A 94-residue minibinder against an inorganic diphosphatase: design notebook

The target was an inorganic diphosphatase from the Patescibacteria group, an enzyme of the family that splits pyrophosphate into two phosphates. The sequence used may be one domain of it. Structures and binding outcomes alike were computed, so the effects reported here, however plausible, are predictions and not measurements.

Target sequence: MKAIIEIPKGDNRRRHIKYDKSGFIDLGLIKDTIPVNDGIMPVHYGFIPETLNEKEGDEVDVLILSDRKLNVGQEIEINPIALIRREDEDDKIVATDETRQSIKKWDDIMESEKILIKNFFSHHHKFLAIEDSDNAREYVENSQTVF

Starting binder sequence: SNLFLNTMRSVLEKKKGGPLDEEQQKKLDELNEKFDKMAAELGLTKEEEKKIIAQKEKKLSEEAVGADEAAFLLADDLIKAGALMLVKKKKEQQ

Predicted structure:
């Protein structure tokens, strides 16, 4: 399945890609809302096109484990490996690209990276569960807005 | 609507750390007018309006760092996107 990069790994700027995909809104420094990791995005962060998270009113969010240098607005092929359930229902897909094929499940992720992801993405709201790749794929399928 | 106006003002004033100035209030009034026009065009029920307002309150509270131009552009885009996606999803379920 495909994802679009909103905030690349290592970036410190919070961005919102406009609904019509004509550009983005620069919202300022990540550290002003999430000070974890000095406000530096620990993984590639983006969304899955043609999906709807009904609680959030926007596309399903995804964390992408990749060794590639990726740019804002770049489209990438991904493989979901886990689903993060968050208490506010701003649930996150965890996925890999071709550079991280050995990672098949959450527990395959290096411990330091798991800790960093948890600390960064649970700063405002707690994780309730981390579900497997089958549940992640089903979540995306059930969120599709196009047939 | 007064719900949209009061909700968004509360979020923006919290982020600013004080009341909106005249220019900021004018931008908010314009945004509220756009919301009401779009809700009417899309035939949104009052319950659908409330749902969208709550979604955008949450997103604006999490994403905005002040009451600057970026915050108002974000609010405009989030309202438009949420409303259109809700109508699109309803049509696809028919």
């Amino acid at each position: 399945m495909k994802a679009i990069i909103e905030i690349p790994k290592g970036d410190n700027r919070r961005r919102h890609i406009k609904y019509d995909k004509s550009g983005f809104i620069d919202l300022g420094l990540i550290k002003d809302t999430i000070p974890v990791n000095d406000g530096i995005m620990p993984v590639h962060y983006g969304f899955i096109p043609e999906t709807l998270n009904e609680k959030e009113g926007d596309e399903v969010d995804v964390l992408i484990l990749s060794d590639r240098k990726l740019n804002v607005g770049q489209e990438i092929e991904i493989n979901p490996i886990a689903l993060i359930r968050r208490e506010d229902e701003d649930d996150k897909i965890v996925a890999t690209d071709e550079t991280r094929q050995s990672i098949k499940k959450w527990d395959d992720i290096m411990e330091s990276e798991k800790i960093l992801i948890k600390n960064f993405f649970s700063h405002h709201h707690k994780f309730l569960a981390i579900e497997d790749s089958d549940n992640a794929r089903e979540y995306v399928e059930n969120s599709q807005t196009v047939f | 609507s007064n719900l949209f106006l009061n909700t968004m003002r509360s979020v923006l004033e919290k982020k600013k750390g004080g009341p909106l100035d005249e220019e900021q209030q004018k931008k908010l009034d314009e945004l509220n007018e756009k919301f009401d026009k779009m809700a009417a065009e899309l035939g949104l029920t009052k319950e659908e309006e409330k749902k969208i307002i709550a979604q955008k309150e949450k997103k604006l509270s999490e994403e905005a760092v002040g009451a600057d131009e970026a915050a108002f552009l974000l609010a405009d885009d989030l309202i438009k996107a949420g409303a259109l996606m809700l109508v699109k999803k309803k049509k696809e379920q028919q």

The starting design met the target mainly through its third and fourth helices. On helix 3, binder residues Q55, K56, K58 and K59 faced an acidic stretch of the target, E54 to D58, with target D88 close by. K58 was modelled in salt bridges with E56 and D88, and K59 in salt bridges with E56 and D58. Further along, E62 hydrogen-bonded to target H125 but lay near the acidic E56, D88 and D90, while E63 paired with R14. The loop residue V65 touched D32. Helix 4 ran over a greasier surface: A70, L73 and L74 covered I25, L27 and H16, D77 hydrogen-bonded to H16 and to the backbone of Y19, and A81, L84 and M85 gathered around Y19. Towards its end, K89 paired with E54 and E92 rested on T145. This design was the first reference. Each design below changed one or two binder residues of the reference standing at that moment.

1. The first substitution was L74→I, in the middle of helix 4, where L74 lay against target H16 and L27. Shown here is the binder carrying L74→I, which was predicted to underperform the reference by a wide margin, so L74 was kept. The model did not place I74 reliably enough to read its contacts. Isoleucine is as greasy as leucine and of the same size, so only its different branching is left as a possible cause, and the contacts cannot confirm it.

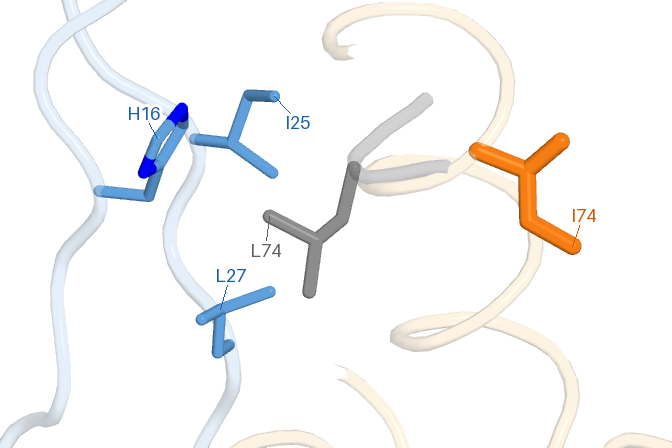
Close-up of L74→I laid onto the earlier design's pose, with the old side chain gray, the new one orange and target residues H16, I25 and L27 blue. Here and below, any dashes link polar atoms that lie close in one sampled model; some don't hold up in repeat predictions, and the text doesn't count them.

2. Two substitutions were made together, K58→R on helix 3 and M85→Q on helix 4. K58 held salt bridges with target E56 and D88, with R86 as a like-charged neighbor; M85 covered Y19, L52, D58 and E59. With K58→R and M85→Q, binding came out weaker than for the reference in the prediction, and neither was kept. No trustworthy contacts were available for either new residue. Arginine keeps the positive charge, whereas glutamine gives up methionine's greasy surface, which may have mattered, but the pair was not separated.

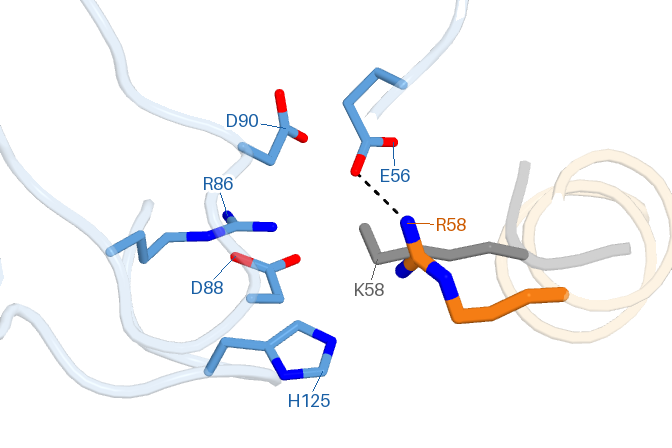
Close-up of K58→R with target residues E56, R86, D88, D90 and H125.

3. This design combined A70→V and K88→R, both on helix 4. A70 sat on target L27, and K88 only grazed T145. For the A70→V, K88→R variant, predicted binding deteriorated strongly, and the reference was unchanged. Neither new side chain was positioned with confidence. Arginine preserves the charge of lysine, while valine adds bulk where a small alanine had fitted against L27; that bulk may have been unwelcome, though the design does not show which substitution did the harm.

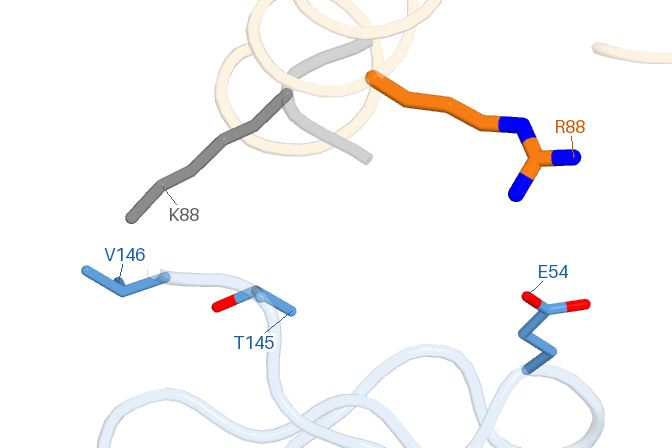
Close-up of K88→R laid onto the earlier design's pose, with target residues E54, T145 and V146.

4. Here L73→T was paired with K88→Q. L73 lay on target I25, and K88 again had little more than a passing contact with T145. Variant L73→T, K88→Q behaved in the prediction as a binder equivalent to the reference, and it was not carried forward. T73 still covered I25, and Q88 now made a fuller contact with T145. D77 moved its contact from H16 to I25 and lost its hydrogen bond to H16. The small gains and losses may have offset each other.

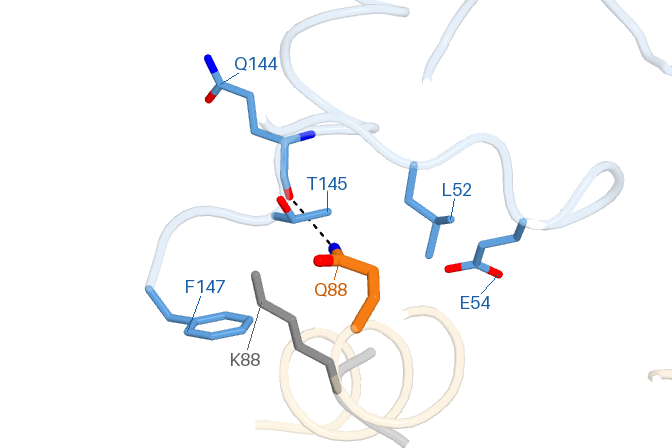
Close-up of K88→Q, with the old binder laid onto the new pose and target residues L52, E54, Q144, T145 and F147.

5. The next pair was K58→I and A70→K. K58 was the lysine bridging to target E56 and D88, and A70 the small residue on L27. Shown here is the binder carrying both, which was predicted to underperform the reference, so K58 and A70 stayed. The contacts of I58 and K70 could not be read with confidence. Isoleucine has no charge with which to answer E56 and D88, and lysine brings a charge to greasy L27. Either could explain the loss, and the design does not separate them.

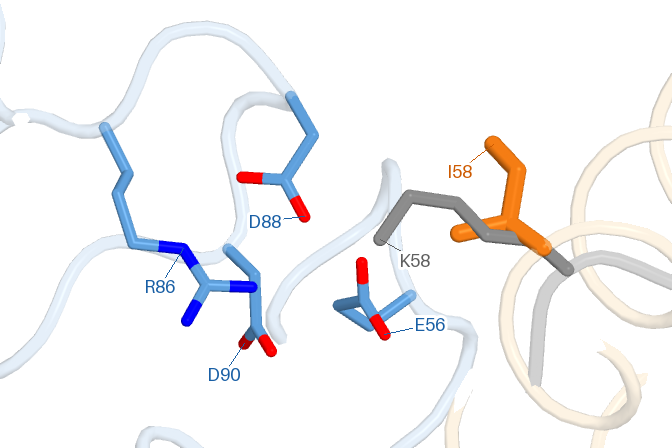
Close-up of K58→I with target residues E56, R86, D88 and D90.

6. Q55→R on helix 3 was joined by K89→Y on helix 4. Q55 hydrogen-bonded to the backbone of target E54 and touched K55 and E56; K89 lay on L52 and formed a salt bridge with E54. With Q55→R and K89→Y, binding was expected to come out weaker than for the reference, which remained in place. The new contacts were too uncertain to interpret. Tyrosine cannot replace the charge that K89 offered E54, a likely cost, but the share of Q55→R is unknown.

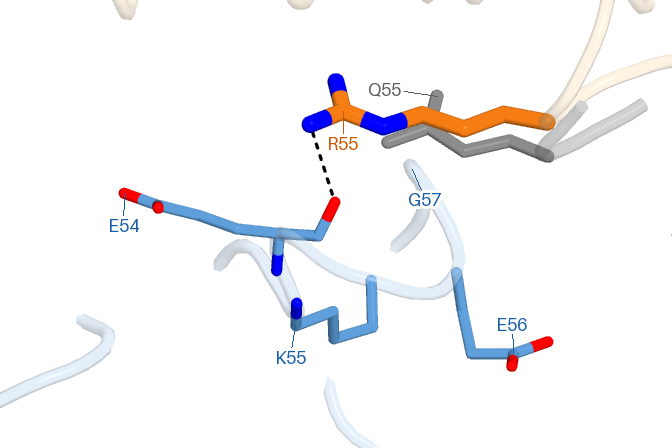
Close-up of Q55→R with target residues E54, K55, E56 and G57.

7. L84→R and E92→Q were both placed on helix 4. L84 lay against target Y19, and E92 against T145. For the L84→R, E92→Q variant, binding to the target probably deteriorated, and by a large amount according to the prediction; both original residues were retained. Neither replacement was confidently placed. Arginine exchanges a greasy side chain for a charged one beside the aromatic Y19, which may have cost packing, but E92→Q changed at the same time.

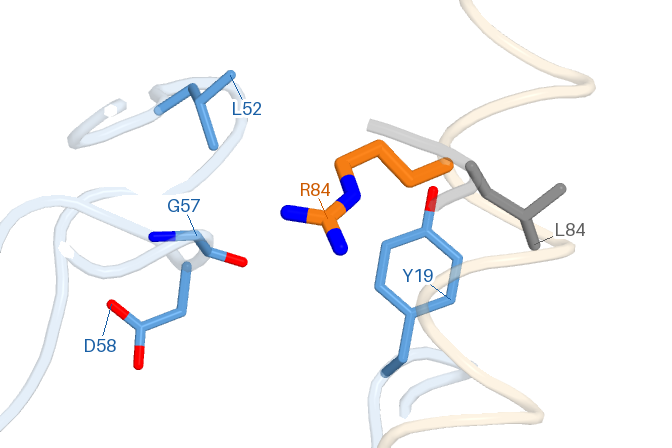
Close-up of L84→R laid onto the earlier design's pose, with target residues Y19, L52, G57 and D58.

8. A81→L was a single substitution on helix 4, at a small residue resting on target Y19. Variant A81→L behaved as a badly compromised binder in the prediction, and A81 was kept. The position of L81 was not dependable. Leucine adds greasy bulk but no charge or hydrogen-bonding group, and the nearby target surface includes acidic D58 and E59, so the mismatch may have been one of polarity.

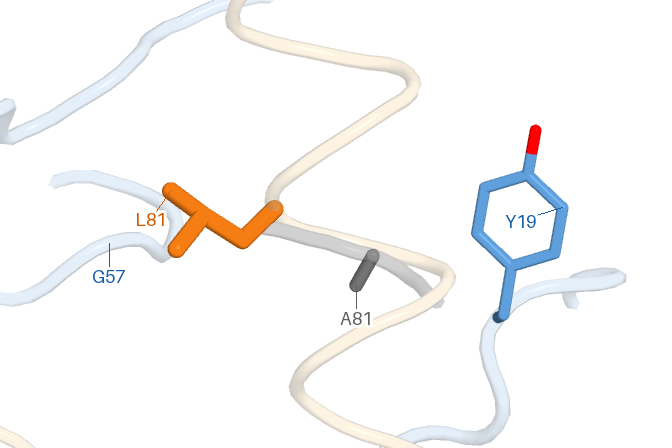
Close-up of A81→L with target residues Y19 and G57.

9. K88→H was also made alone, near the end of helix 4, where K88 had only a slight contact with target T145. Shown here is the binder carrying K88→H, which was predicted to underperform the reference by far, and K88 stayed. H88 was not placed with confidence. So large a predicted drop from a residue that had touched so little is not explained by the contacts.

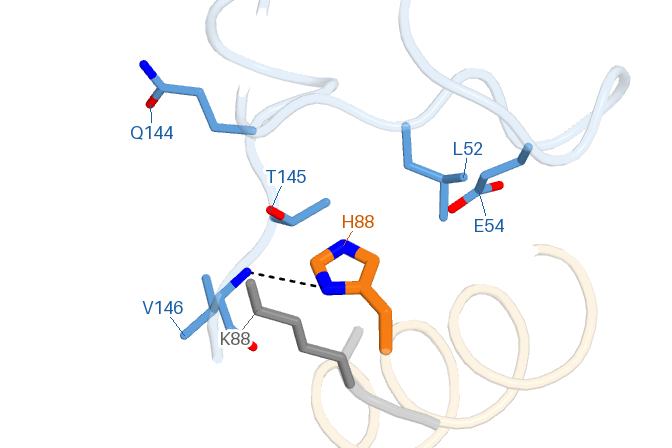
Close-up of K88→H with target residues L52, E54, Q144, T145 and V146.

10. This design joined A81→R to K88→Y. A81 rested on target Y19, and K88 brushed T145. With A81→R and K88→Y, binding came out stronger than for the reference in the prediction, so both were carried forward. R81 formed a salt bridge with E59, hydrogen-bonded to the backbone of I17 and K18, and covered Y19 and D58, although K21 was a like-charged neighbor. Y88 lay on T145 and F147. L74 and D77 gave up their contacts with H16, and D77 reached I25 instead. A positive charge near E59 and an aromatic ring near F147 both suit their surroundings, but their shares were not separated.

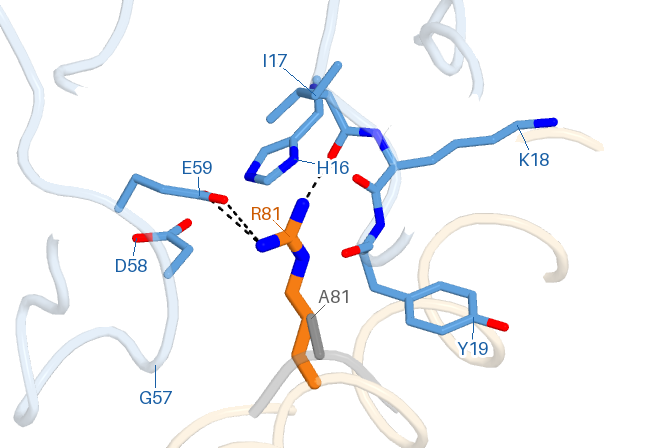
Close-up of A81→R with target residues H16, I17, K18, Y19, G57, D58 and E59.

11. On the reference with R81 and Y88, L73→E was combined with K80→E. L73 now only skimmed target I25, while K80 lay on Y19. For the L73→E, K80→E variant, binding to the target probably improved, and both glutamates entered the reference. E73 formed a salt bridge with K18 and still covered I25; E80 stayed on Y19. L74 gained I25, while E63 left L27 and came near the like-charged D58. The new charge pairing with K18 is a reasonable explanation, but K80→E may have contributed.

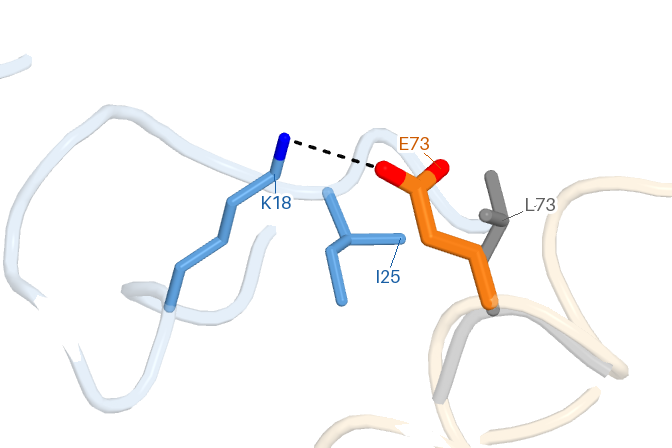
Close-up of L73→E with target residues K18 and I25.

12. Q55→R returned, this time with E62→I. In the reference, Q55 hydrogen-bonded to the backbone of target E54 and K55 and touched K55 and E56. E62 hydrogen-bonded to H125 while lying near the acidic E56, D88 and D90. Variant Q55→R, E62→I was predicted to behave as a severely compromised binder, and neither substitution was kept. R55 retained only the hydrogen bond to the backbone of E54, and I62 did little more than touch T33. Isoleucine cannot hydrogen-bond to H125 through its side chain, so that loss may have outweighed any relief from repulsion, though Q55→R also cost contacts.

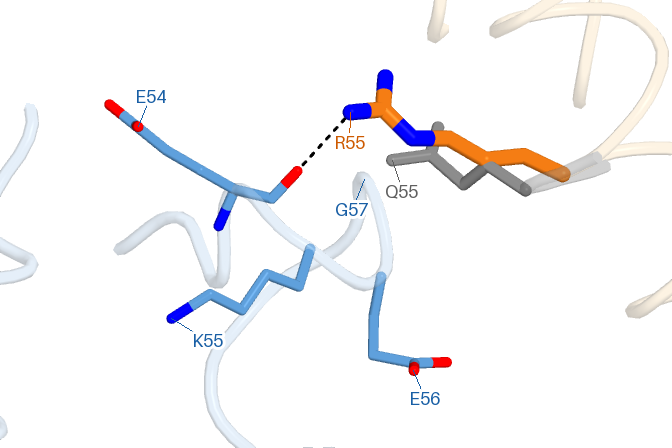
Close-up of Q55→R with target residues E54, K55, E56 and G57.

13. E73→N was tested alone. E73 held its salt bridge with target K18 and lay on I25. Shown here is the binder carrying E73→N, which was predicted to underperform the reference heavily, so E73 stayed. N73 kept the contact with I25 but lost the salt bridge, and L74 no longer touched I25. Asparagine is polar but uncharged, which suggests that on this background the negative charge facing K18 was valuable.

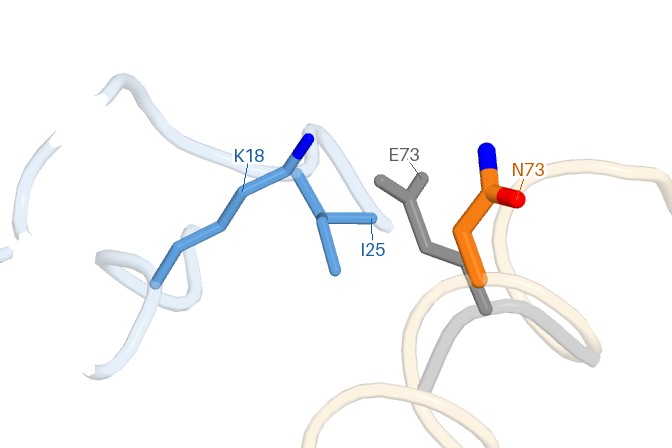
Close-up of E73→N with target residues K18 and I25.

14. D77→S and R81→A came together. D77 covered target K18, Y19 and I25 and hydrogen-bonded to the backbone of Y19; R81 combined its salt bridge to E59 with contacts to I17, Y19 and D58. With D77→S and R81→A, predicted binding came out far weaker than for the reference, which was left as it was. S77 kept the hydrogen bond to the Y19 backbone but none of the packing, and A81 kept only Y19. Smaller, uncharged side chains probably gave up too much here, but the two losses cannot be weighed separately.

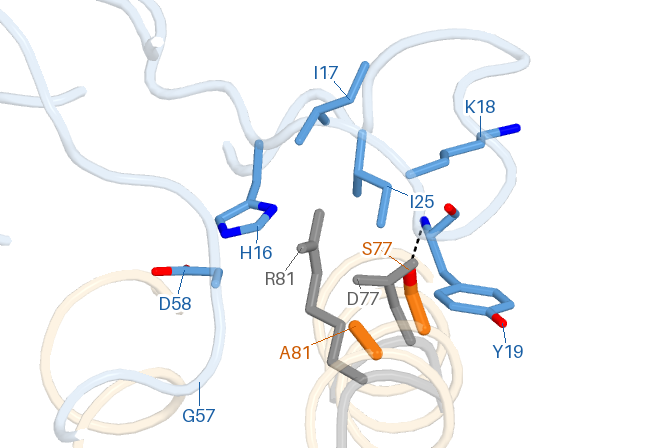
Close-up of R81→A and D77→S with target residues H16, I17, K18, Y19, I25, G57 and D58.

15. E62→S was paired with R81→K. E62 hydrogen-bonded to target H125 beside several acidic residues, and R81 bridged to E59. For the E62→S, R81→K variant, binding was predicted to deteriorate greatly, and both old residues were retained. K81 reproduced all the contacts listed for R81, including the salt bridge. S62 only grazed R14 and T33, and the bond to H125 was gone. K58 gained a hydrogen bond to the backbone of D88, and D77 one to H16, while L74 lost I25. The shorter serine's loss of H125 is the more visible deficit, though the pairing leaves doubt.

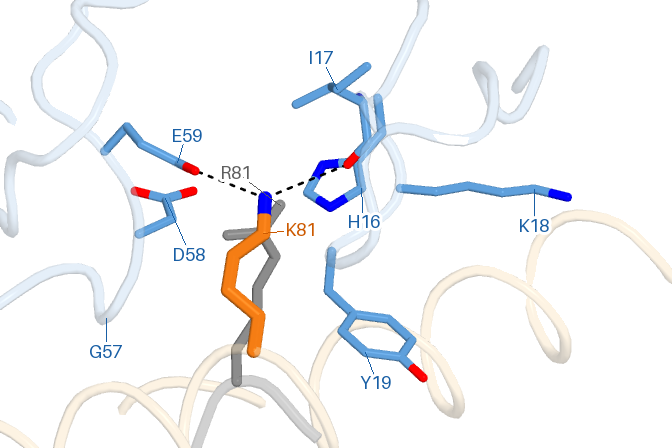
Close-up of R81→K with target residues H16, I17, K18, Y19, G57, D58 and E59.

16. L74→Y was a single substitution in the middle of helix 4, where L74 covered target I25 and L27. Variant L74→Y behaved as an improved binder in the prediction, and Y74 joined the reference. Y74 kept both contacts and added H16. The larger aromatic side chain probably covers this mixed greasy and aromatic patch more fully.

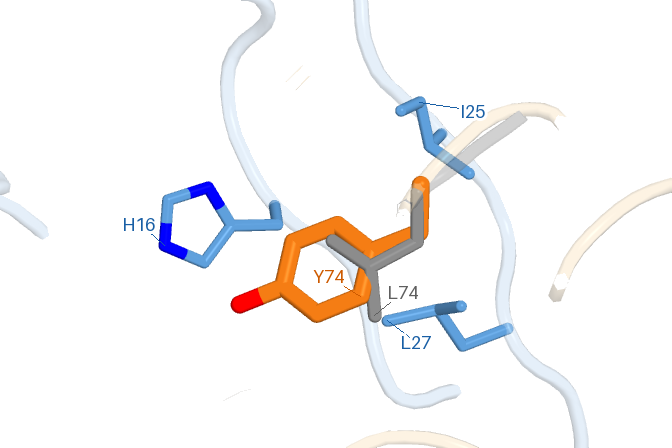
Close-up of L74→Y with target residues H16, I25 and L27.

17. R81→N was combined with Y88→I. R81 held the salt bridge with target E59 and its contacts to I17, Y19 and D58; Y88 lay on T145. Shown here is the binder carrying both, which was predicted to underperform the reference by a wide margin, so R81 and Y88 were kept. N81 still touched Y19 and hydrogen-bonded to the backbone of G57, but had no charge to offer E59. I88 barely met V146. A70 also lost L27, while V65 gained G28. Losing the charge at 81 and the aromatic ring at 88 may both have hurt.

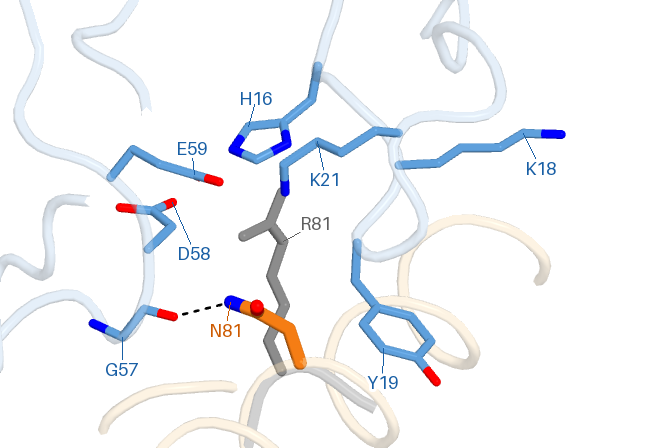
Close-up of R81→N with target residues H16, K18, Y19, K21, G57, D58 and E59.

The best design overall was therefore the reference after L74→Y, carrying L73→E, L74→Y, K80→E, A81→R and K88→Y. It was predicted to bind far better than the starting design.

Final binder sequence: SNLFLNTMRSVLEKKKGGPLDEEQQKKLDELNEKFDKMAAELGLTKEEEKKIIAQKEKKLSEEAVGADEAAFEYADDLIERGALMLVYKKKEQQ

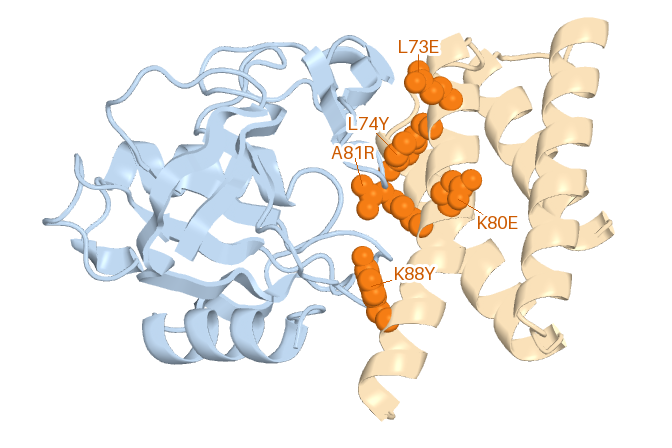
The whole final complex, with the target pale blue, the binder pale orange and the side chains that differ from the start shown as orange spheres.

What this target wants from a binder, as far as the predictions favor anything, is a helix that answers its charges and covers its greasy strand at the same time. The clearest evidence comes from positions changed alone. At binder position 74, facing target H16, I25 and L27, tyrosine was favored over leucine, and isoleucine was strongly disfavored. At 73, beside K18 and I25, glutamate was favored over asparagine once R81 and Y88 were present. At 81, near Y19, D58 and E59, leucine was disfavored against alanine; arginine arrived in a favorable pair, and its replacements by alanine, lysine and asparagine all fell in unfavorable ones. A long, positively charged side chain is the best reading there, with lysine unresolved.

Other lessons are less certain because substitutions were paired. The predictions favor keeping lysine at 58 and 89 opposite the target's acidic residues, glutamine at 55 along the E54 to E56 stretch, and glutamate at 62 for its hydrogen bond to H125, despite the acidic neighbors. They also favor keeping aspartate at 77, a small alanine at 70 on L27, and greasy residues at 84 and 85 near Y19 and L52. At 88, tyrosine near T145 looks suitable and histidine does not, although the contacts do not explain why histidine fared so poorly. Glutamate at 80 was acceptable beside Y19, but its own effect was never isolated.

The things to avoid are uncharged replacements where a salt bridge is in place, and extra bulk or charge against L27 at position 70. Keeping the old contacts is also no guarantee: the design with K81 preserved that residue's whole set and was still predicted to bind far more weakly, with E62→S alongside it.